# Substitutions in a minibinder against a RAMA domain-containing protein

The target was a RAMA domain-containing protein from Streptomycetaceae.

Target sequence: MTVDDVTHTQITLLARAWDVTPGEAVRRLVDHFQHPSPAAAPSAPASNRVAVHAIYDGVHIPGLYDPATQALTITEGPAAGTYRTPSGAASAVLQALKPHVKPNRNGWGFWALDDSGELLQTLRRR

Starting binder sequence: SNFKISKLEWRYLSNKLQDRFVERADRVLKRISKSEREYDRRMDRANDAFDDKLFALYKKIVKD

Backbone model:
């Protein structure tokens, strides 16, 4: 039941954000899944990219980080696409999952490495 | 002597802390900012400063 409780909370938050009933929020999610947004074309070479992910509102968001360019490609979901920075990718996730909240977010603490679980900040060059 | 949490626990904690921070900052900055450009610049600066604090906390309380 814990999975159902978390899912119910997420649906309730989405319904509140969209100003609709929980049932309508579910219907919109199903419609979105059936008609996914066009994915941005992959543009980065695969050989140097590091597998990363974010977890937001219980949703797992996979991505690929390019250390040479600092670009981050979200590989699945409504924010799929390639972003010039980890912060731009994080903002896109917030816009997709919480559109009523200002999407300002620092991506270096938002994304984590798949292999180690360390924050992407550990790879940041200043 | 040190209370430590897992990296996964940090992900849930930090998301909650950041969401609460942005919500509070939005209330203040929308009242005092004269334009959307000024609001965005102030919010980005505030987020960067808060993220520095979050990373300092991460280094203290998150286990390897």
């Amino acid at each position: 039941m814990t999975v159902d409780d978390v899912t119910h909370t997420q649906i309730t938050l989405l319904a509140r954000a969209w100003d609709v009933t929980p049932g309508e929020a579910v219907r919109r999610l199903v419609d979105h899944f059936q008609h996914p947004s066009p994915a941005a074309a992959p543009s980065a070479p695969a050989s140097n990219r590091v597998a990363v992910h974010a977890i937001y509102d219980g949703v797992h968001i996979p991505g690929l980080y390019d250390p040479a360019t600092q670009a981050l490609t979200i590989t699945e979901g409504p924010a799929a696409g390639t972003y010039r920075t980890p912060s731009g990718a994080a903002s896109a996730v917030l816009q997709a999952l919480k559109p009523h909240v200002k999407p300002n977010r620092n991506g270096w603490g938002f994304w984590a490495l798949d292999d180690s679980g360390e924050l992407l900040q550990t790879l940041r060059r200043r | 002597s040190n209370f430590k949490i897992s990296k996964l626990e940090w992900r849930y904690l930090s998301n909650k802390l950041q969401d609460r921070f942005v919500e509070r900052a939005d209330r203040v900055l929308k009242r005092i900012s004269k334009s959307e450009r000024e609001y965005d610049r102030r919010m980005d600066r505030a987020n960067d400063a808060f993220d520095d604090k979050l990373f300092a906390l991460y280094k203290k309380i998150v286990k390897d």

All structures and outcomes here were predicted by computer, and none was measured in an experiment.

## Step 1: p.Ser14Asn + p.Lys60Glu

Neither Ser14, in the binder's first helix, nor Lys60, in its second, had a steady contact with the target. The pair p.Ser14Asn + p.Lys60Glu was expected to strengthen the complex and was carried forward. The binder shifted, and Asn14 brushed target Gly109 while Glu60 stayed clear. Asn14 was thus the more obvious contributor, but neither substitution was tested alone.

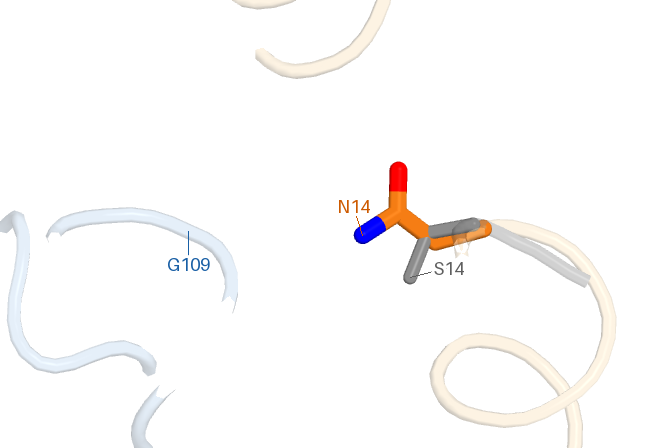
The p.Ser14Asn substitution, with the old side chain in gray, the new one in orange and target Gly109 in blue. Throughout, dashed lines are the polar contacts of just the one model drawn; the discussion ignores those that don't recur across predictions.

## Step 2: p.Lys53Phe

Binder Lys53, in the second helix, had no lasting partner on the target. After p.Lys53Phe, the binder was predicted to bind more loosely, so lysine stayed. Phe53 found no partner either, but the pose changed: binder Asp26 gained a salt bridge with target Lys102, and binder Asp64 approached target Glu118. Repulsion between those two acids may have contributed to the loss.

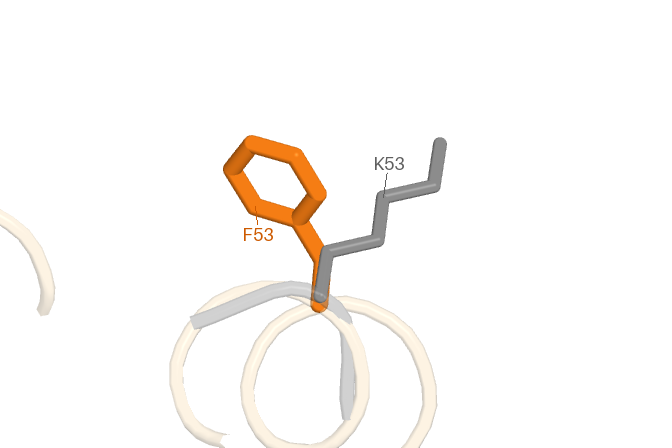
The p.Lys53Phe substitution, with the old binder laid onto the new pose and no target residue near enough to draw.

## Step 3: p.Asp48Ser

Asp48, in the binder's second helix, formed a hydrogen bond with target Asn106. Relative to the best design so far, p.Asp48Ser was predicted to bind far worse and was dropped. Ser48 made no steady contact, perhaps because serine was too short. In the shifted pose, binder Asp51 bonded to Asn106 instead, apparently without making up the loss.

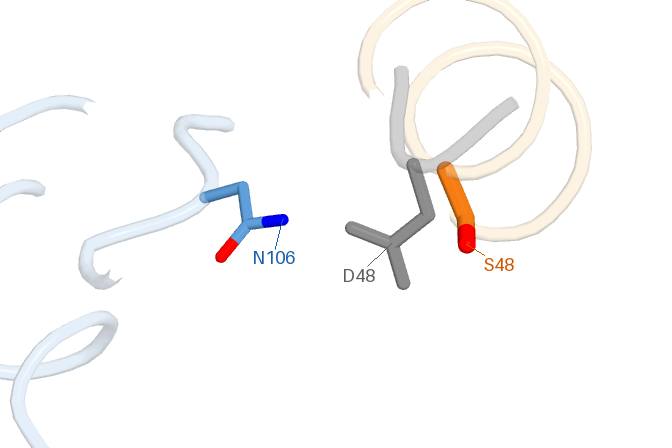
The p.Asp48Ser substitution beside target Asn106.

## Step 4: p.Lys30Ser

Binder Lys30, in the first helix, made no steady target contact. The predicted affinity of the p.Lys30Ser variant seemed about the same as that of the best design so far, and lysine was retained. Ser30 also stayed out of the interface, which probably explained why losing a long, charged side chain mattered little.

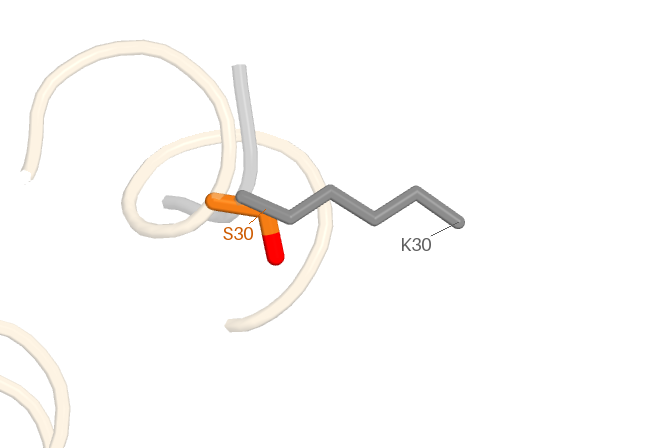
The p.Lys30Ser substitution, with no target residue near enough to draw.

## Step 5: p.Arg31Lys

The neighboring binder residue, Arg31, likewise lacked a target partner. The p.Arg31Lys variant was computed to engage the target about as strongly as the best design so far did, and was not adopted. Lys31 preserved the positive charge and added no contact, consistent with a neutral exchange.

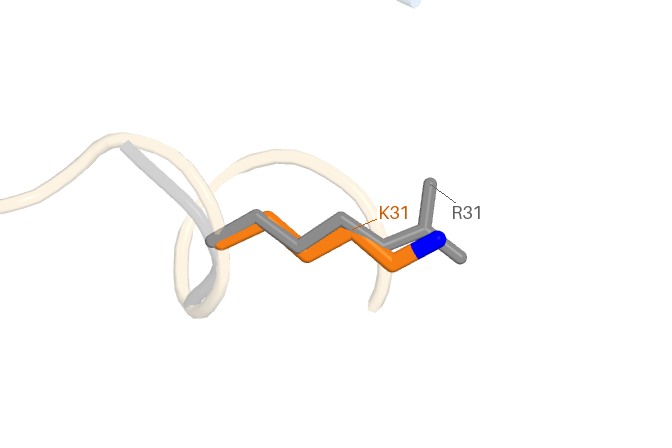
The p.Arg31Lys substitution, with the old binder laid onto the new pose and no target residue within drawing range.

## Step 6: p.Met43Tyr

Met43, in the binder's second helix, rested against target Asn104. Consider p.Met43Tyr, which greatly worsened predicted binding and was discarded. The variant could not be placed reliably on the target, so its contacts were unknown. A rigid aromatic ring may have fitted poorly where flexible methionine had lain.

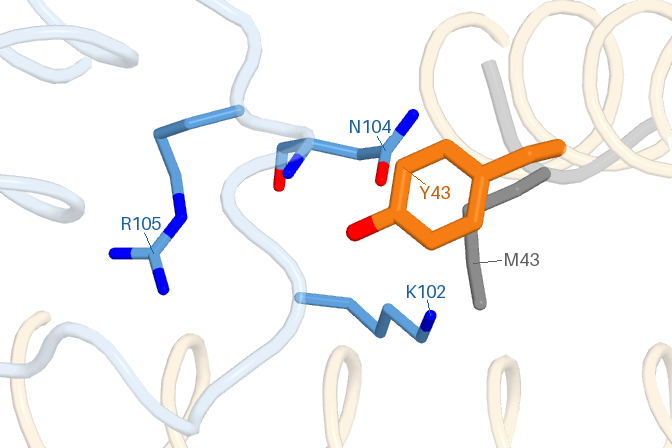
The p.Met43Tyr variant laid onto the earlier pose, with target Lys102, Asn104 and Arg105.

## Step 7: p.Leu8Asp + p.Met43His

Leu8, in the binder's first helix, grazed target Ile55, while binder Met43 lay against target Asn104. The pair p.Leu8Asp + p.Met43His was expected to weaken the complex severely and was not kept. Again, no dependable pose emerged. A charge beside hydrophobic Ile55 could have been costly, as could another ring at position 43, but the effects could not be separated.

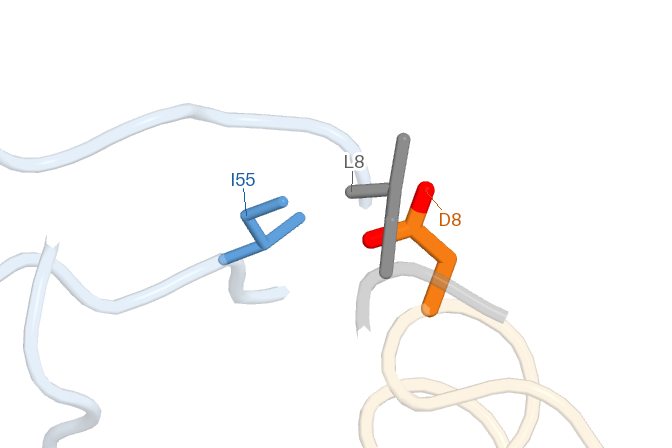
The p.Leu8Asp substitution beside target Ile55.

## Step 8: p.Asn47Leu

Asn47, in the binder's second helix, only skimmed the target loop residues Asn104, Arg105 and Asn106. After p.Asn47Leu, the binder was predicted to bind more tightly, and this became the best design so far. Leu47 settled against Asn104 and Arg105. Even polar residues offer nonpolar carbon atoms, and leucine probably covered these better.

The pose also shifted, giving binder Asp48 a salt bridge with target Arg124. Meanwhile, binder Val22 lost its packing with target Lys102, and binder Asp44 its hydrogen bond to target Asn104.

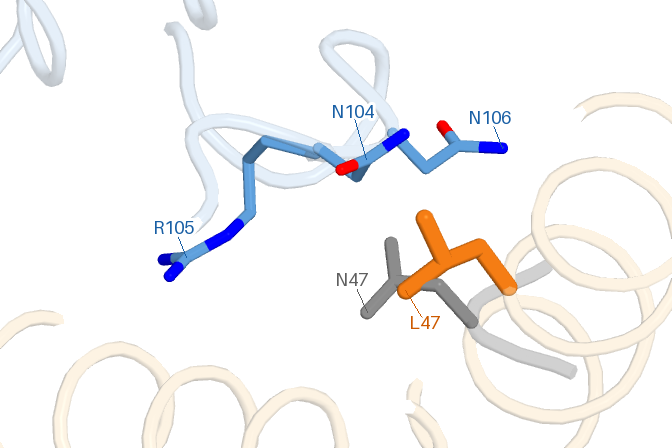
The p.Asn47Leu substitution with target Asn104, Arg105 and Asn106.

## Step 9: p.Phe55Gln

Phe55, in the binder's second helix, lay against target Leu119 and Gln121. Relative to the best design so far, p.Phe55Gln was modelled as binding far worse, so phenylalanine remained. Gln55 touched and hydrogen-bonded to Gln121 but lost Leu119, and the shifted binder gave up the salt bridge from its Asp48 to target Arg124. A polar bond apparently could not replace the ring's hydrophobic packing.

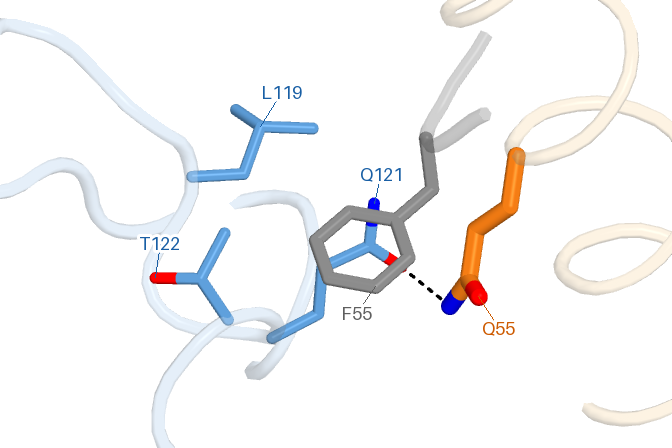
The p.Phe55Gln substitution with target Leu119, Gln121 and Thr122.

## Step 10: p.Lys7Gln

Lys7, in the binder's first helix, held a target loop by bonding to the Ser116 backbone, leaning on Gly117 and forming a salt bridge with Glu118. The computed affinity of the p.Lys7Gln variant seemed lower than that of the best design so far, and it was set aside. The pose moved, leaving Gln7 in only faint contact with Gly117 and Glu118. The loop probably favored lysine's reach and positive charge.

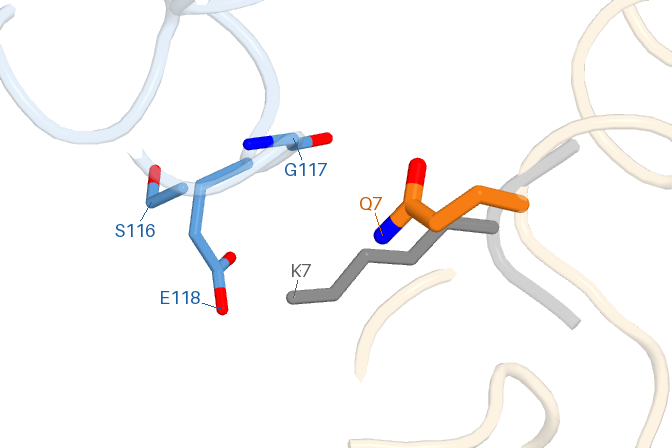
The p.Lys7Gln substitution with target Ser116, Gly117 and Glu118.

## Step 11: p.Asp51Asn

Asp51, in the binder's second helix, sat against target Asn106. The p.Asp51Asn variant was predicted to engage the target more strongly than the best design so far did, and was carried forward. In an adjusted pose, Asn51 kept the packing and formed hydrogen bonds with target Asn106 and Gln121. An amide can both donate and accept hydrogen bonds, whereas a carboxylate only accepts them. That versatility, the removal of a negative charge, or both may have helped.

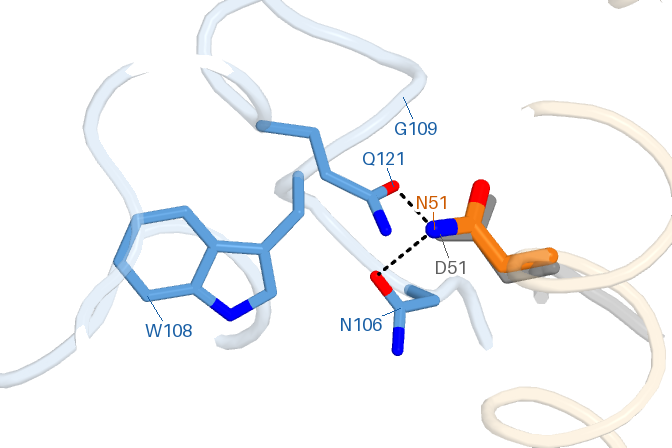
The p.Asp51Asn substitution with target Asn106, Trp108, Gly109 and Gln121.

## Step 12: p.Arg11Phe + p.Leu47Gln

Arg11, in the binder's first helix, bonded to the target backbone at His53 and Phe110 and to the His53 side chain, and it touched Ala112. Binder Leu47 lay against target Asn104 and Arg105. Consider p.Arg11Phe + p.Leu47Gln, which sharply worsened predicted binding and was dropped.

Phe11 retained only the Ala112 contact, while Gln47 touched Asn104 and bonded to its backbone but lost Arg105. The loss of arginine's hydrogen bonds was a plausible cause, although reduced packing at position 47 could have shared the blame.

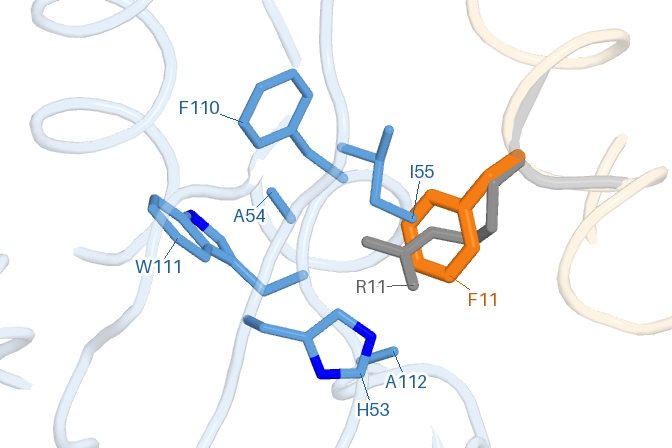
The p.Arg11Phe substitution, with the old binder laid onto the new pose, among target His53, Ala54, Ile55, Phe110, Trp111 and Ala112.

## Step 13: p.Asp40Ser

Asp40, in the binder's second helix, made only glancing contact with target Asn104. The p.Asp40Ser substitution was expected to leave the strength of the complex essentially unchanged and was not retained. Ser40 had no steady partner, suggesting that the original contact had contributed little.

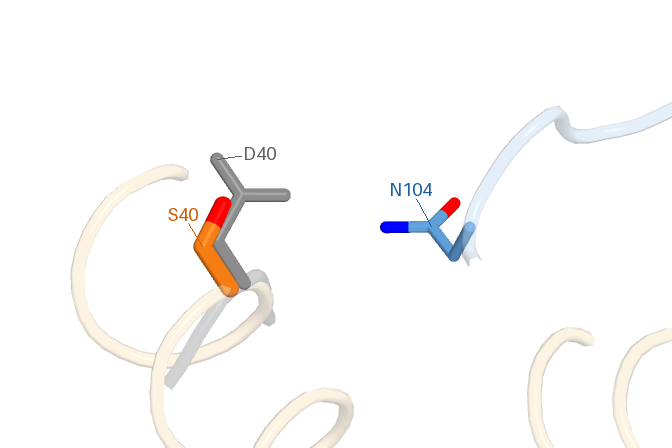
The p.Asp40Ser substitution beside target Asn104.

## Step 14: p.Asp19Gln + p.Tyr58Leu

Asp19, in the binder's first helix, touched and hydrogen-bonded to target Tyr56 and formed a salt bridge with target Arg105. Tyr58, in its second helix, bonded to target Glu118 and rested on target Leu119. After p.Asp19Gln + p.Tyr58Leu, the binder was predicted to bind far more loosely, and both original residues stayed.

The pose was too uncertain to assign new contacts. Glutamine lacked the charge for the salt bridge and leucine the hydroxyl for Glu118, so either could have been responsible.

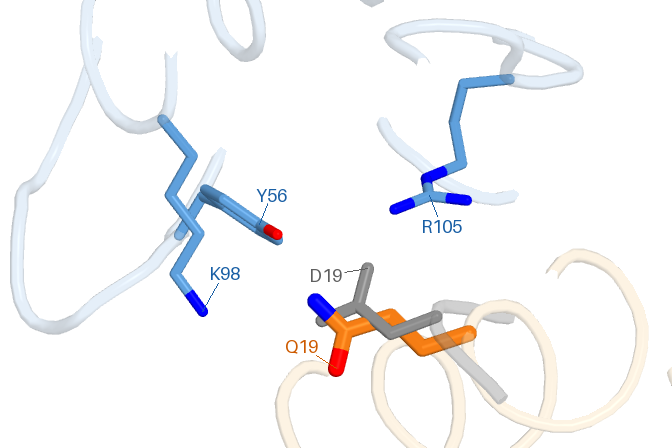
The p.Asp19Gln substitution, with the variant laid onto the earlier pose, near target Tyr56, Lys98 and Arg105.

## Step 15: p.Leu8Phe + p.Asp19His

Binder Leu8 lightly touched target Ile55, and binder Asp19 engaged target Tyr56 and Arg105. Relative to the best design so far, p.Leu8Phe + p.Asp19His was predicted to bind far worse and was rejected. No reliable placement was found. Both variants lacking Asp19 had fared badly, suggesting that its charge mattered, but each carried another substitution, and here the bulk of Phe8 might also have interfered.

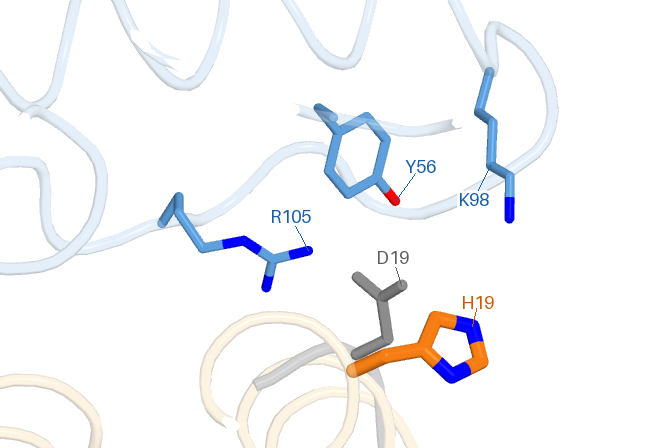
The p.Asp19His substitution, with the variant laid onto the earlier pose, near target Tyr56, Lys98 and Arg105.

## Step 16: p.Gln18Phe + p.Asn51Gly

Gln18, in the binder's first helix, leaned on target Arg105, while binder Asn51 bonded to target Asn106 and Gln121. The predicted affinity of the p.Gln18Phe + p.Asn51Gly variant seemed about equal to that of the best design so far, and the pair was not adopted.

Phe18 lay against Asn106, and Gly51 scarcely reached Asn106 and Gln121. The backbone of binder Leu47 gained a hydrogen bond to Asn106, binder Asp48 lost its bond to that residue, and binder Asp19 lost its packing with target Tyr56. Gains may have offset losses, or the absence of a charge at position 51 may have mattered more than the amide's bonds.

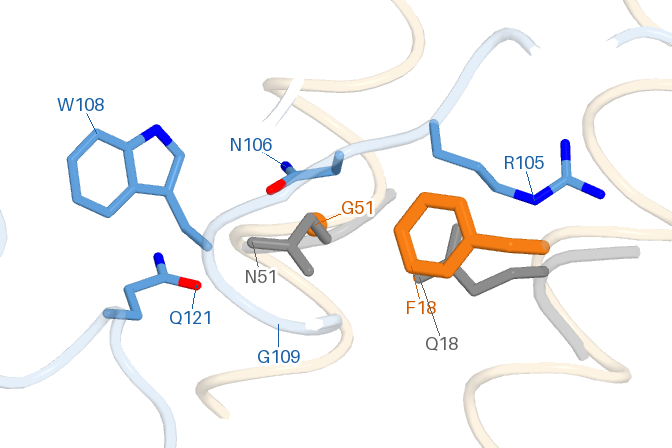
The p.Gln18Phe + p.Asn51Gly substitutions with target Arg105, Asn106, Trp108, Gly109 and Gln121.

## The final design and what the predictions favored

The best design overall came from step 11 and carried p.Ser14Asn + p.Asn47Leu + p.Asp51Asn + p.Lys60Glu. It was predicted to bind far better than the starting binder, with a confidently modelled interface.

Final binder sequence: SNFKISKLEWRYLNNKLQDRFVERADRVLKRISKSEREYDRRMDRALDAFNDKLFALYKEIVKD

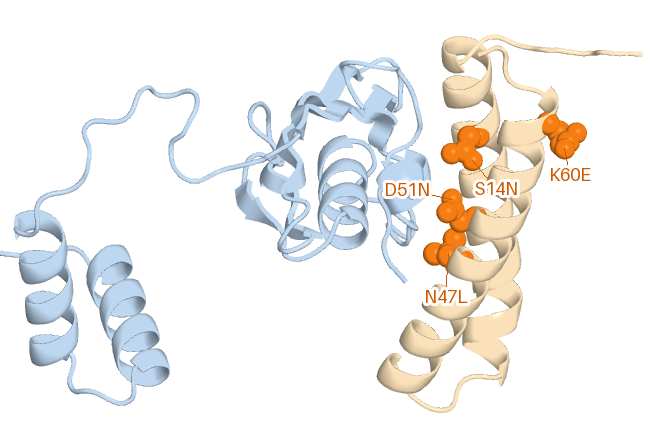
The whole final complex, with the target in pale blue, the binder in pale orange and side chains that differ from the start as orange spheres.

On the binder's first helix, the predictions favored charged and polar side chains matched to specific partners. Long, positive Lys7 suited the target loop at Glu118. Arg11 donated hydrogen bonds to the target backbone, and acidic Asp19 met target Tyr56 and Arg105, although both were tested only in paired substitutions. In the final model, binder Asn14 and Asn15 also bonded to the target backbone, at Gly109 and Ile55 respectively.

On the second helix, the predictions favored hydrophobic packing from flexible Met43 at target Asn104, Leu47 at target Asn104 and Arg105, and aromatic Phe55 at target Leu119, Gln121 and Thr122. Between these, they favored an acid at binder position 48, reaching target Asn106, Arg124 and Arg126, and an uncharged residue such as asparagine at position 51.

They argued against a ring at binder position 43, serine at 48, glutamine at 7 or 55, and phenylalanine at 53, even though that position lay outside the interface. The substitutions tried at peripheral positions 30, 31 and 40 made little predicted difference.